Designing a minibinder against NosL

The target is NosL from Myxococcota, an accessory protein of nitrous oxide reductase. The sequence used here may cover only one domain of the protein.

Target sequence: MKAWNRRAMLGLSLGFLVVGVACKGKDEARASGATGQVRCAHCGMKIASDSPWKTEVVSAGKTAVYDTPRCALFDAVGTSSKVRVQEFYDRTWLDASEVRFVRGSDVLGPMGPDLVPVNATHVGKFTKDHGGTAVAYADLTKANLEDAK

Starting binder, 93 residues: VSEEEVDYEFNKIYNFYIKKLKKALKKTKSKKERKRIKRAIKRLKKQRKQMKHIRRYYAKNEDFTLEEIIMYIRRIIRSIISQYVSVDYVLNQ

The predicted pose of the binder on its target:
Amino acid sequence: MKAWNRRAMLGLSLGFLVVGVACKGKDEARASGATGQVRCAHCGMKIASDSPWKTEVVSAGKTAVYDTPRCALFDAVGTSSKVRVQEFYDRTWLDASEVRFVRGSDVLGPMGPDLVPVNATHVGKFTKDHGGTAVAYADLTKANLEDAK
Amino acid sequence: VSEEEVDYEFNKIYNFYIKKLKKALKKTKSKKERKRIKRAIKRLKKQRKQMKHIRRYYAKNEDFTLEEIIMYIRRIIRSIISQYVSVDYVLNQ
């Protein structure tokens, strides 16, 4: 390897490594602080960056971020917007048409009871374990979102 | 904000709404409405442990003030109750 002479210089770079470590540590801490909070486009609630409830609505090339599926669905149903959700079991980002939304289960989101996005193949297990009723995205309306009990 | 502070505020709010639900149940004559109130109480008690997970979410998030956390806890509990019975009805008993 043409860079073999660089291994021989590792002893000379000990002081260099100390400087490099200090710089990287500060940059990492600063970058972590810079990734702060995002707020739900519907209710204004702060959203944790790693939230499994985070939901997106895409319209005209713009993406609005929501803290829960219920907030996103309330804004998006009846429009041509695309809704992106995280599947309950594996956290895979899917289009809302690829899941079922379980309403009335015992699973609580950041705002309390919610519509839980569940892969159609797992709905049987989910409702057995948590209760609720599965609804397809195409069947959701603002009226039946407001009537969720 | 510490988990202890959040737990203290949660217990205050939880106990307040449990008391209000029990009072509303005592004053409500309709069998149908009494059943709705009983379901709300049962659901709150069943989900008390799961709400502990949500309390930890808020307590660990540095960007949330105690006032914001209290508001969100109250919202969650009211949202659970509202699945069964009007919160305004319960509070006015």

The site is made mostly of loops. One target loop presents Met45, Lys46 and Ala48. Another, from Asp106 to Pro113, offers exposed backbone and the nonpolar side chains of Leu108, Pro110 and Met111. The binder meets them with its second and third helices and the connecting loop.

Every structure and binding effect described here is computed rather than measured. Each variant is made from the working design, the best binder so far, and all mutations are in the binder.

The first variant combines Arg75 to Trp and Ile76 to Leu in helix 3. Arg75 grazes target Met111, while Ile76 rests on target Pro110, Met111 and Gly112. Relative to the starting design, the variant is predicted to bind much worse. It has no reliable bound position. A bulky indole or a differently branched side chain may fit this loop poorly.

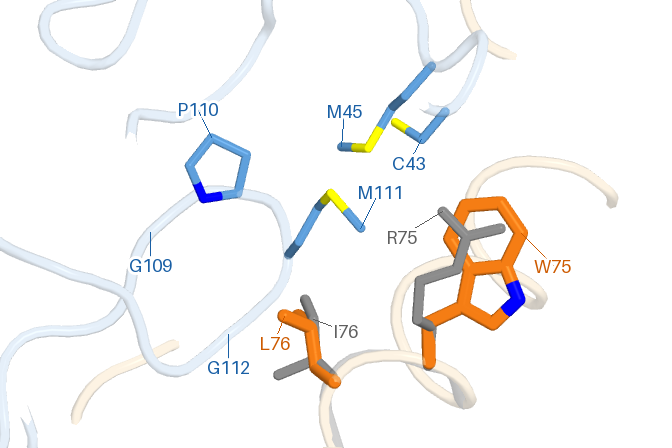
Arg75 to Trp and Ile76 to Leu, overlaid on the earlier pose near target Pro110 and Met111, with old side chains gray, new ones orange and target residues blue. Throughout, dashed lines are the polar contacts of just the one model drawn; only those that persist from model to model count as bonds in the text.

Gln47 to Leu, in helix 2, is paired with Ile76 to Phe. Gln47 hydrogen bonds to the backbone of target Asp106 and touches target Leu108, and Ile76 covers target Pro110 through Gly112. The result is predicted to be a looser binder than the starting design. Its placement is uncertain, perhaps because leucine cannot supply the hydrogen bond or because a rigid ring crowds the loop.

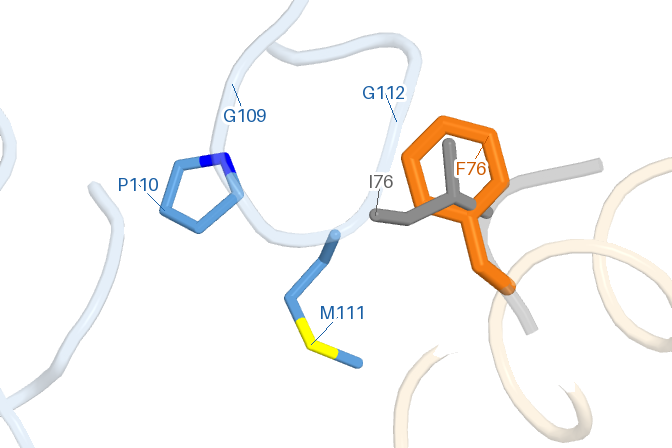
Ile76 to Phe beside target Pro110, Met111 and Gly112.

His53 to Glu in helix 2 comes with Phe64 to Tyr in the connecting loop. His53 has no lasting target contact, and Phe64 lies against target Lys46. Against the starting design, this pair wins on predicted binding, and it becomes the working design. Tyr64 keeps the packing and adds a hydrogen bond to the backbone of target Lys46, while Glu53 stays off the interface. The binder shifts, so Arg55 replaces Tyr58 in bonding to the backbone of target Pro110, and Glu62 reaches target Ala48. The added hydroxyl is a plausible cause, though neither mutation is tested alone.

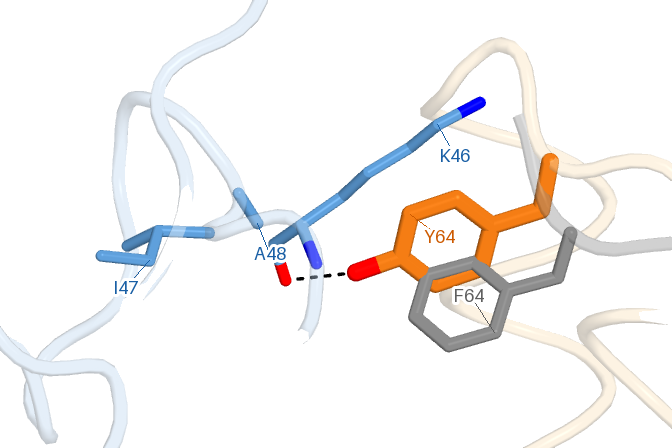
Phe64 to Tyr beside target Lys46, Ile47 and Ala48.

Ile54 to Leu and Glu68 to Asp alter helices 2 and 3, respectively. Ile54 touches target Leu108, and Glu68 forms a salt bridge with target Lys46. Predicted affinity is diminished versus the working design. Both contacts survive, but the binder moves, gaining some helix 3 packing and losing the bond from Arg55 to target Pro110. Even conservative changes in shape may alter how the helices sit.

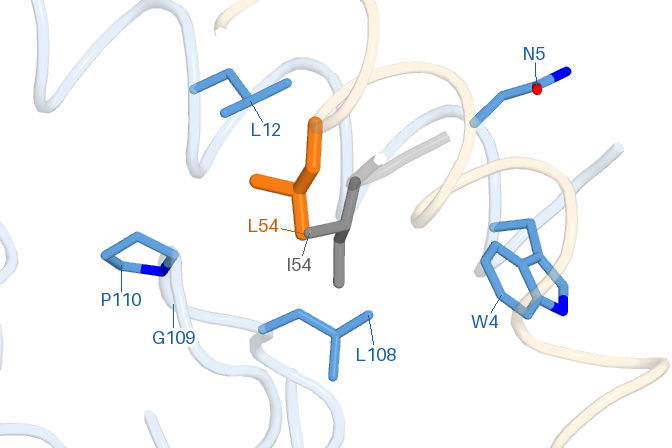
Ile54 to Leu near target Trp4, Leu108 and Pro110.

Arg43 to His in helix 2 accompanies Tyr72 to Leu in helix 3. Arg43 only brushes target Ser105 and Asp106, and Tyr72 leans on target Met45. Relative to the working design, the variant is expected to bind much worse. No dependable complex emerges. Losing positive charge near target Asp106, or reach at binder position 72, could be responsible.

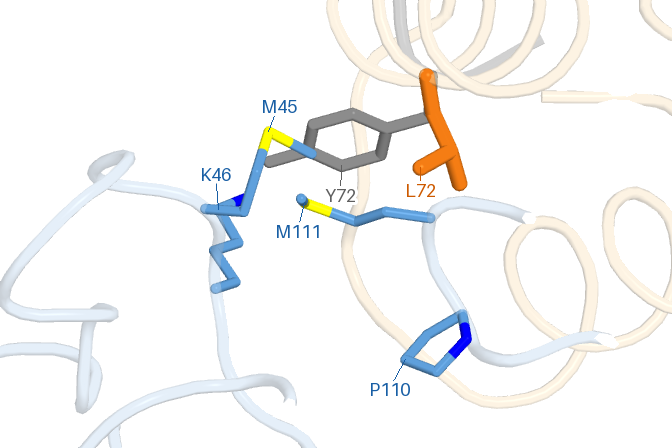
Tyr72 to Leu among target Met45, Lys46, Pro110 and Met111.

The next variant carries Gln47 to Leu, Arg55 to Tyr, Tyr58 to Phe and Glu62 to Trp. Gln47 and Arg55 bond to the target backbone at Asp106 and Pro110, and Tyr58 touches target Ala48 and Pro110. Glu62, in the connecting loop, touches target Ala48 and bonds to the backbone of target Ser49, close to the like charge of target Asp50. The modelled result is a looser binder than the working design. Tyr55 keeps its bond, Phe58 retains target Pro110, and Trp62 meets target Leu12 and Ala48. The hydrogen bonds from positions 47 and 62 vanish, and the added packing apparently does not compensate.

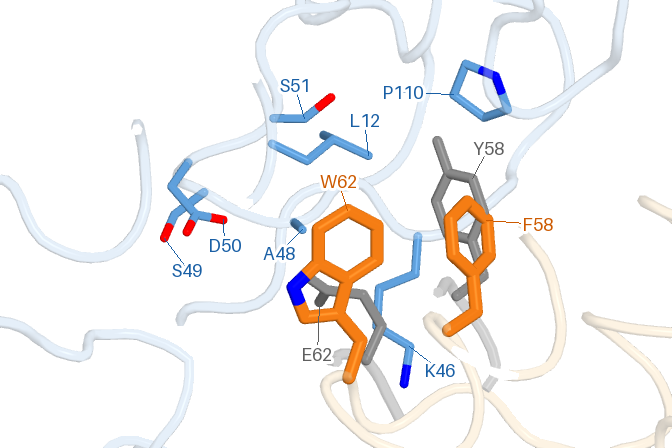
Glu62 to Trp and Tyr58 to Phe near target Leu12, Ala48 and Pro110.

Ile54 to Val and Ile80 to Val each remove one carbon. The two isoleucines meet target Leu108 from different helices, and Ile80 also touches target Pro113. Against the working design, the pair loses heavily on computed binding. The binder finds no convincing placement, which suggests that this nonpolar patch needs the reach of at least one isoleucine.

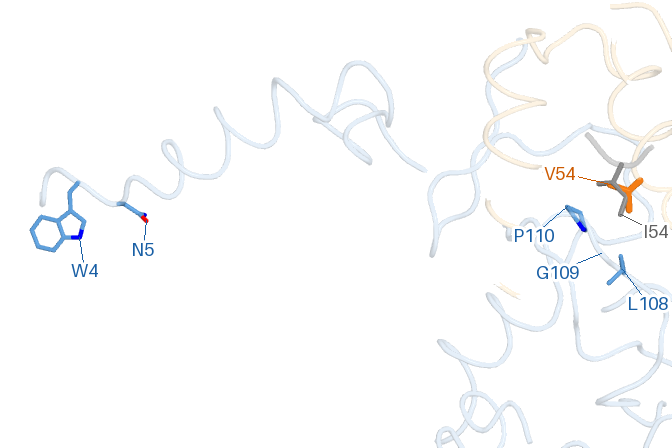
Ile54 to Val near target Trp4, Leu108 and Pro110.

Tyr57 to Met in helix 2 is combined with Tyr72 to Gln. Tyr57 hydrogen bonds to target Asp50, and Tyr72 contacts target Met45. Computed affinity falls below that of the working design. Gln72 still touches target Met45, but Met57 has no steady partner, so the lost hydrogen bond may contribute.

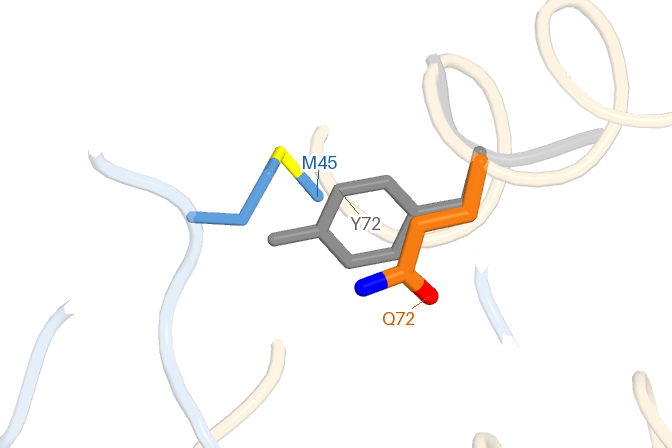
Tyr72 to Gln beside target Met45, with the old binder overlaid on the new pose.

Glu53 to Asp, Ile54 to Leu, Arg55 to Met and Glu62 to Asp come together. Glu53 is off the interface, while the others contact target Leu108, Pro110, and Ala48 with Ser49, respectively. Relative to the working design, this variant is predicted to bind worse. Leu54 only skims target Gly109 and Pro110, and the other new residues make no lasting contact. Tyr58 regains its bond to target Pro110, seemingly too little to offset those losses.

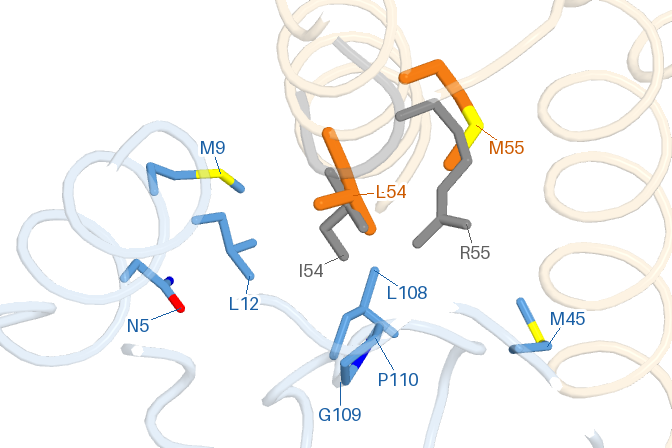
Ile54 to Leu and Arg55 to Met near target Leu108, Gly109 and Pro110.

Another variant joins Gln47 to Leu, Met51 to Tyr, Glu62 to Leu and Arg75 to Ile. Gln47 and Glu62 bond to the target backbone, Met51 grazes target Leu108, and Arg75 rests on target Met111. The resulting binder is expected to be looser than the working design. Leu62 lies along target Lys46 through Ala48, and the binder's own Lys46 pairs with target Asp106. However, the other new residues make little or no contact, and Ile54 and Arg55 lose their partners. Gains on one target loop may come at the other's expense.

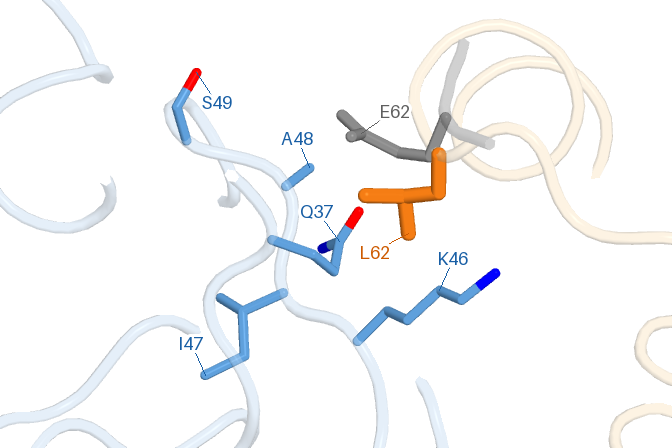
Glu62 to Leu beside target Lys46, Ile47 and Ala48.

Gln47 to Arg, Ile54 to Tyr, Tyr64 to Ser and Tyr72 to Gln span the interface. Gln47 and Ile54 sit on target Leu108, Tyr64 on target Lys46, and Tyr72 on target Met45. Against the working design, the variant loses on modelled binding by a wide margin. Its contacts cannot be assigned reliably. Crowding at position 54 and removal of the ring at 64 could disturb both target loops at once.

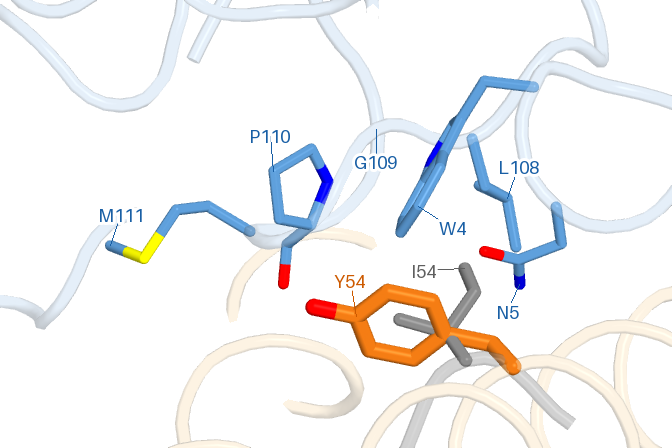
Ile54 to Tyr, overlaid on the earlier pose near target Trp4, Leu108 and Pro110.

Gln50 to Phe, Arg55 to Lys and Tyr58 to Ile in helix 2 are tried with Ile80 to Val. Gln50 and Ile80 touch target Leu108, while Arg55 and Tyr58 contact target Pro110. Predicted affinity is greatly diminished versus the working design. No clear binding position remains, possibly because so much of the surface facing this loop changes shape.

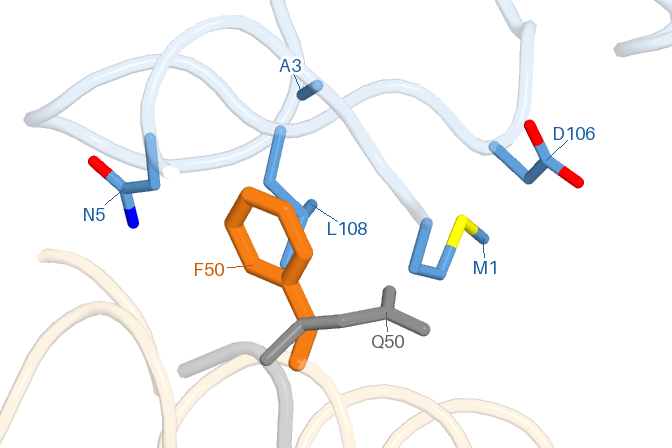
Gln50 to Phe, overlaid on the earlier pose near target Asp106 and Leu108.

Ile54 to Leu appears again, with Tyr57 to Glu, Tyr64 to Trp and Ser82 to Phe. The first three old residues contact target Leu108, Asp50 and Lys46, respectively, and Ser82 in helix 3 brushes target Lys149. Relative to the working design, the variant is predicted to bind far worse. It cannot be placed with confidence. Glu57 may repel target Asp50, and Trp64 lacks the tyrosine hydroxyl, but the effects cannot be separated.

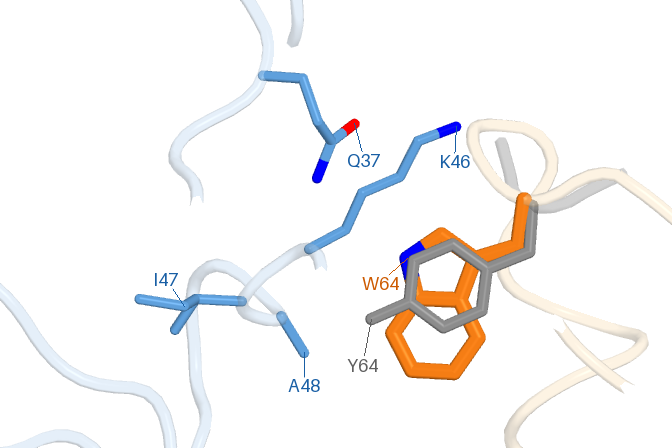
Tyr64 to Trp, overlaid on the earlier pose near target Lys46, Ile47 and Ala48.

Tyr57 to Trp and Tyr72 to Leu replace partners of target Asp50 and Met45, respectively. The computed result is a looser binder than the working design. Leu72 still reaches target Met45, while Trp57 trades its hydrogen bond for packing against target Ala48 and Ser51. Gln50 gains bonds to the target backbone, and Glu62 leaves target Ala48. The trade at position 57 may be unfavorable, though these mixed changes do not settle the cause.

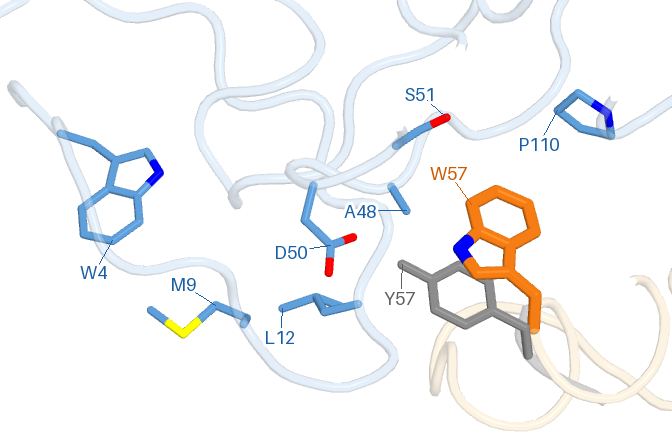
Tyr57 to Trp near target Ala48, Asp50 and Ser51.

Arg43 to Asp is paired with Ile76 to Gln. Arg43 lies at the edge of target Ser105 and Asp106, and Ile76 sits on target Met111 and Gly112. Against the working design, the pair loses badly on predicted binding. No trustworthy complex is obtained. An acid near target Asp106 and a polar amide on a nonpolar patch are both plausible liabilities.

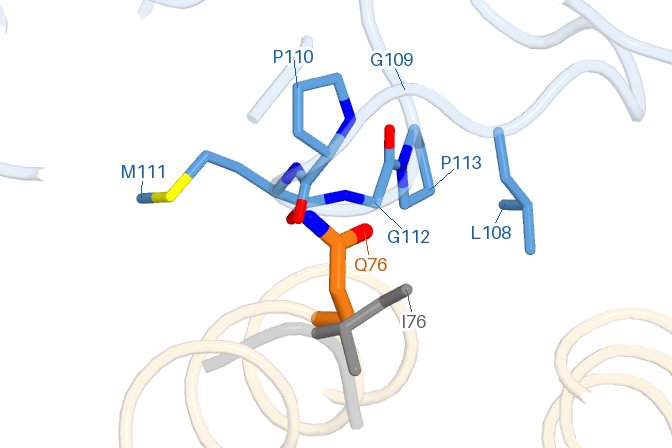
Ile76 to Gln, overlaid on the earlier pose near target Pro110, Met111 and Gly112.

Glu68 to Asp and Tyr72 to Arg lie one turn apart in helix 3. Glu68 pairs with target Lys46, and Tyr72 rests on target Met45. Predicted affinity is greatly improved over the working design, and both mutations are carried forward. Asp68 keeps the salt bridge. Arg72 still touches target Met45, bonds to the target backbone at Lys46 and Pro110, and forms a salt bridge with target Asp67. As the binder shifts, Gln50 and Tyr64 gain bonds to the target backbone, while Arg55, Tyr58 and Glu62 give up contacts. Arginine's long stem and charged tip plausibly tie the two loops together, although the shorter Asp68 may also help.

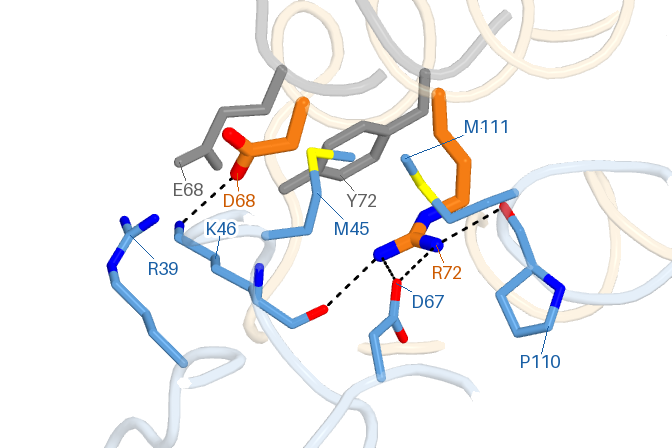
Tyr72 to Arg and Glu68 to Asp among target Met45, Lys46, Asp67 and Pro110.

Thr28 to Ala in a loop and Glu33 to Leu in helix 2 accompany Ile73 to Met and Ile76 to Met in helix 3. Only Ile76 has steady target contacts, at Met111 and Gly112. Relative to the working design, this variant is predicted to bind better, and it takes over. Met76 adds target Pro110 to those contacts, and Ser82 gains packing and a hydrogen bond with target Asp147. Flexible, unbranched methionine may follow the loop more closely, though the other three mutations, still off the interface, could act indirectly.

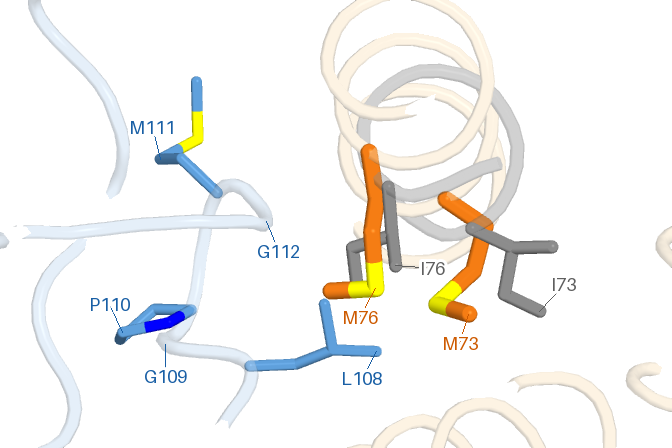
Ile76 to Met and Ile73 to Met, shown with target Pro110, Met111 and Gly112.

Tyr64 to Gln, Arg75 to Tyr, Met76 to Lys and Gln83 to Gly are made together. Tyr64 holds target Lys46 and Ala48, and Arg75 touches target Met45 and Met111. Met76 covers target Pro110 through Gly112, and Gln83 meets target Pro113. The result is predicted to be a far looser binder than the working design. It has no reliable placement. A charge on the nonpolar patch, a missing ring and a helix-weakening glycine could each contribute.

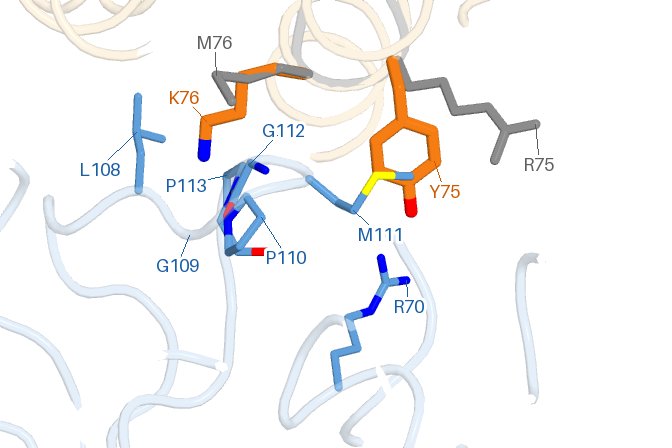
Met76 to Lys and Arg75 to Tyr, overlaid on the earlier pose near target Pro110, Met111 and Pro113.

The best design overall carries Thr28 to Ala, Glu33 to Leu, His53 to Glu, Phe64 to Tyr, Glu68 to Asp, Tyr72 to Arg, Ile73 to Met and Ile76 to Met. It is predicted to bind far better than the start, with a confidently modelled interface.

Final sequence: VSEEEVDYEFNKIYNFYIKKLKKALKKAKSKKLRKRIKRAIKRLKKQRKQMKEIRRYYAKNEDYTLEDIIMRMRRMIRSIISQYVSVDYVLNQ

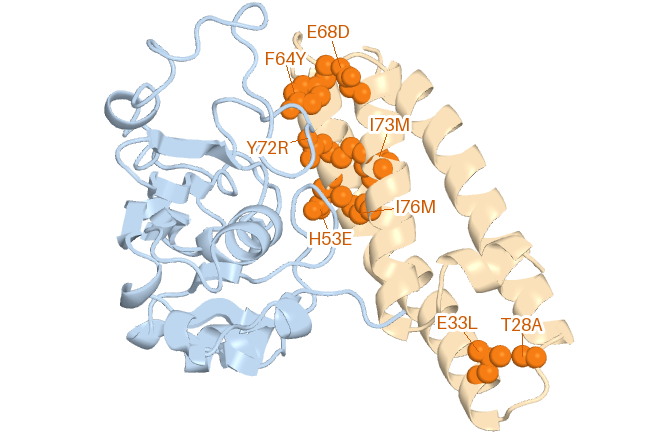
The final complex, with the target pale blue, the binder pale orange and side chains that differ from the start as orange spheres.

The predictions favor a binder that engages both target loops, combining close packing with hydrogen bonds to their backbone. Because mutations always come in groups, preferences at single positions are inferences. Arginine at binder position 72 spans the loops and pairs with target Asp67. Tyrosine at 64 and an acid at 68 hold target Lys46, and tyrosine at 57 bonds to target Asp50. Along the other loop, the favored residues are glutamines at 47 and 50 for backbone bonds, isoleucines at 54 and 80 around target Leu108, and a flexible, nonpolar methionine at 76.

The predictions disfavor variants that swap these hydrogen-bonding side chains for purely nonpolar ones, shorten or reshape the two isoleucines, replace Arg43, or put an aromatic, polar or charged residue at 76. Extra hydrophobic bulk seems a poor substitute for side chains that match the shape and backbone of the loops.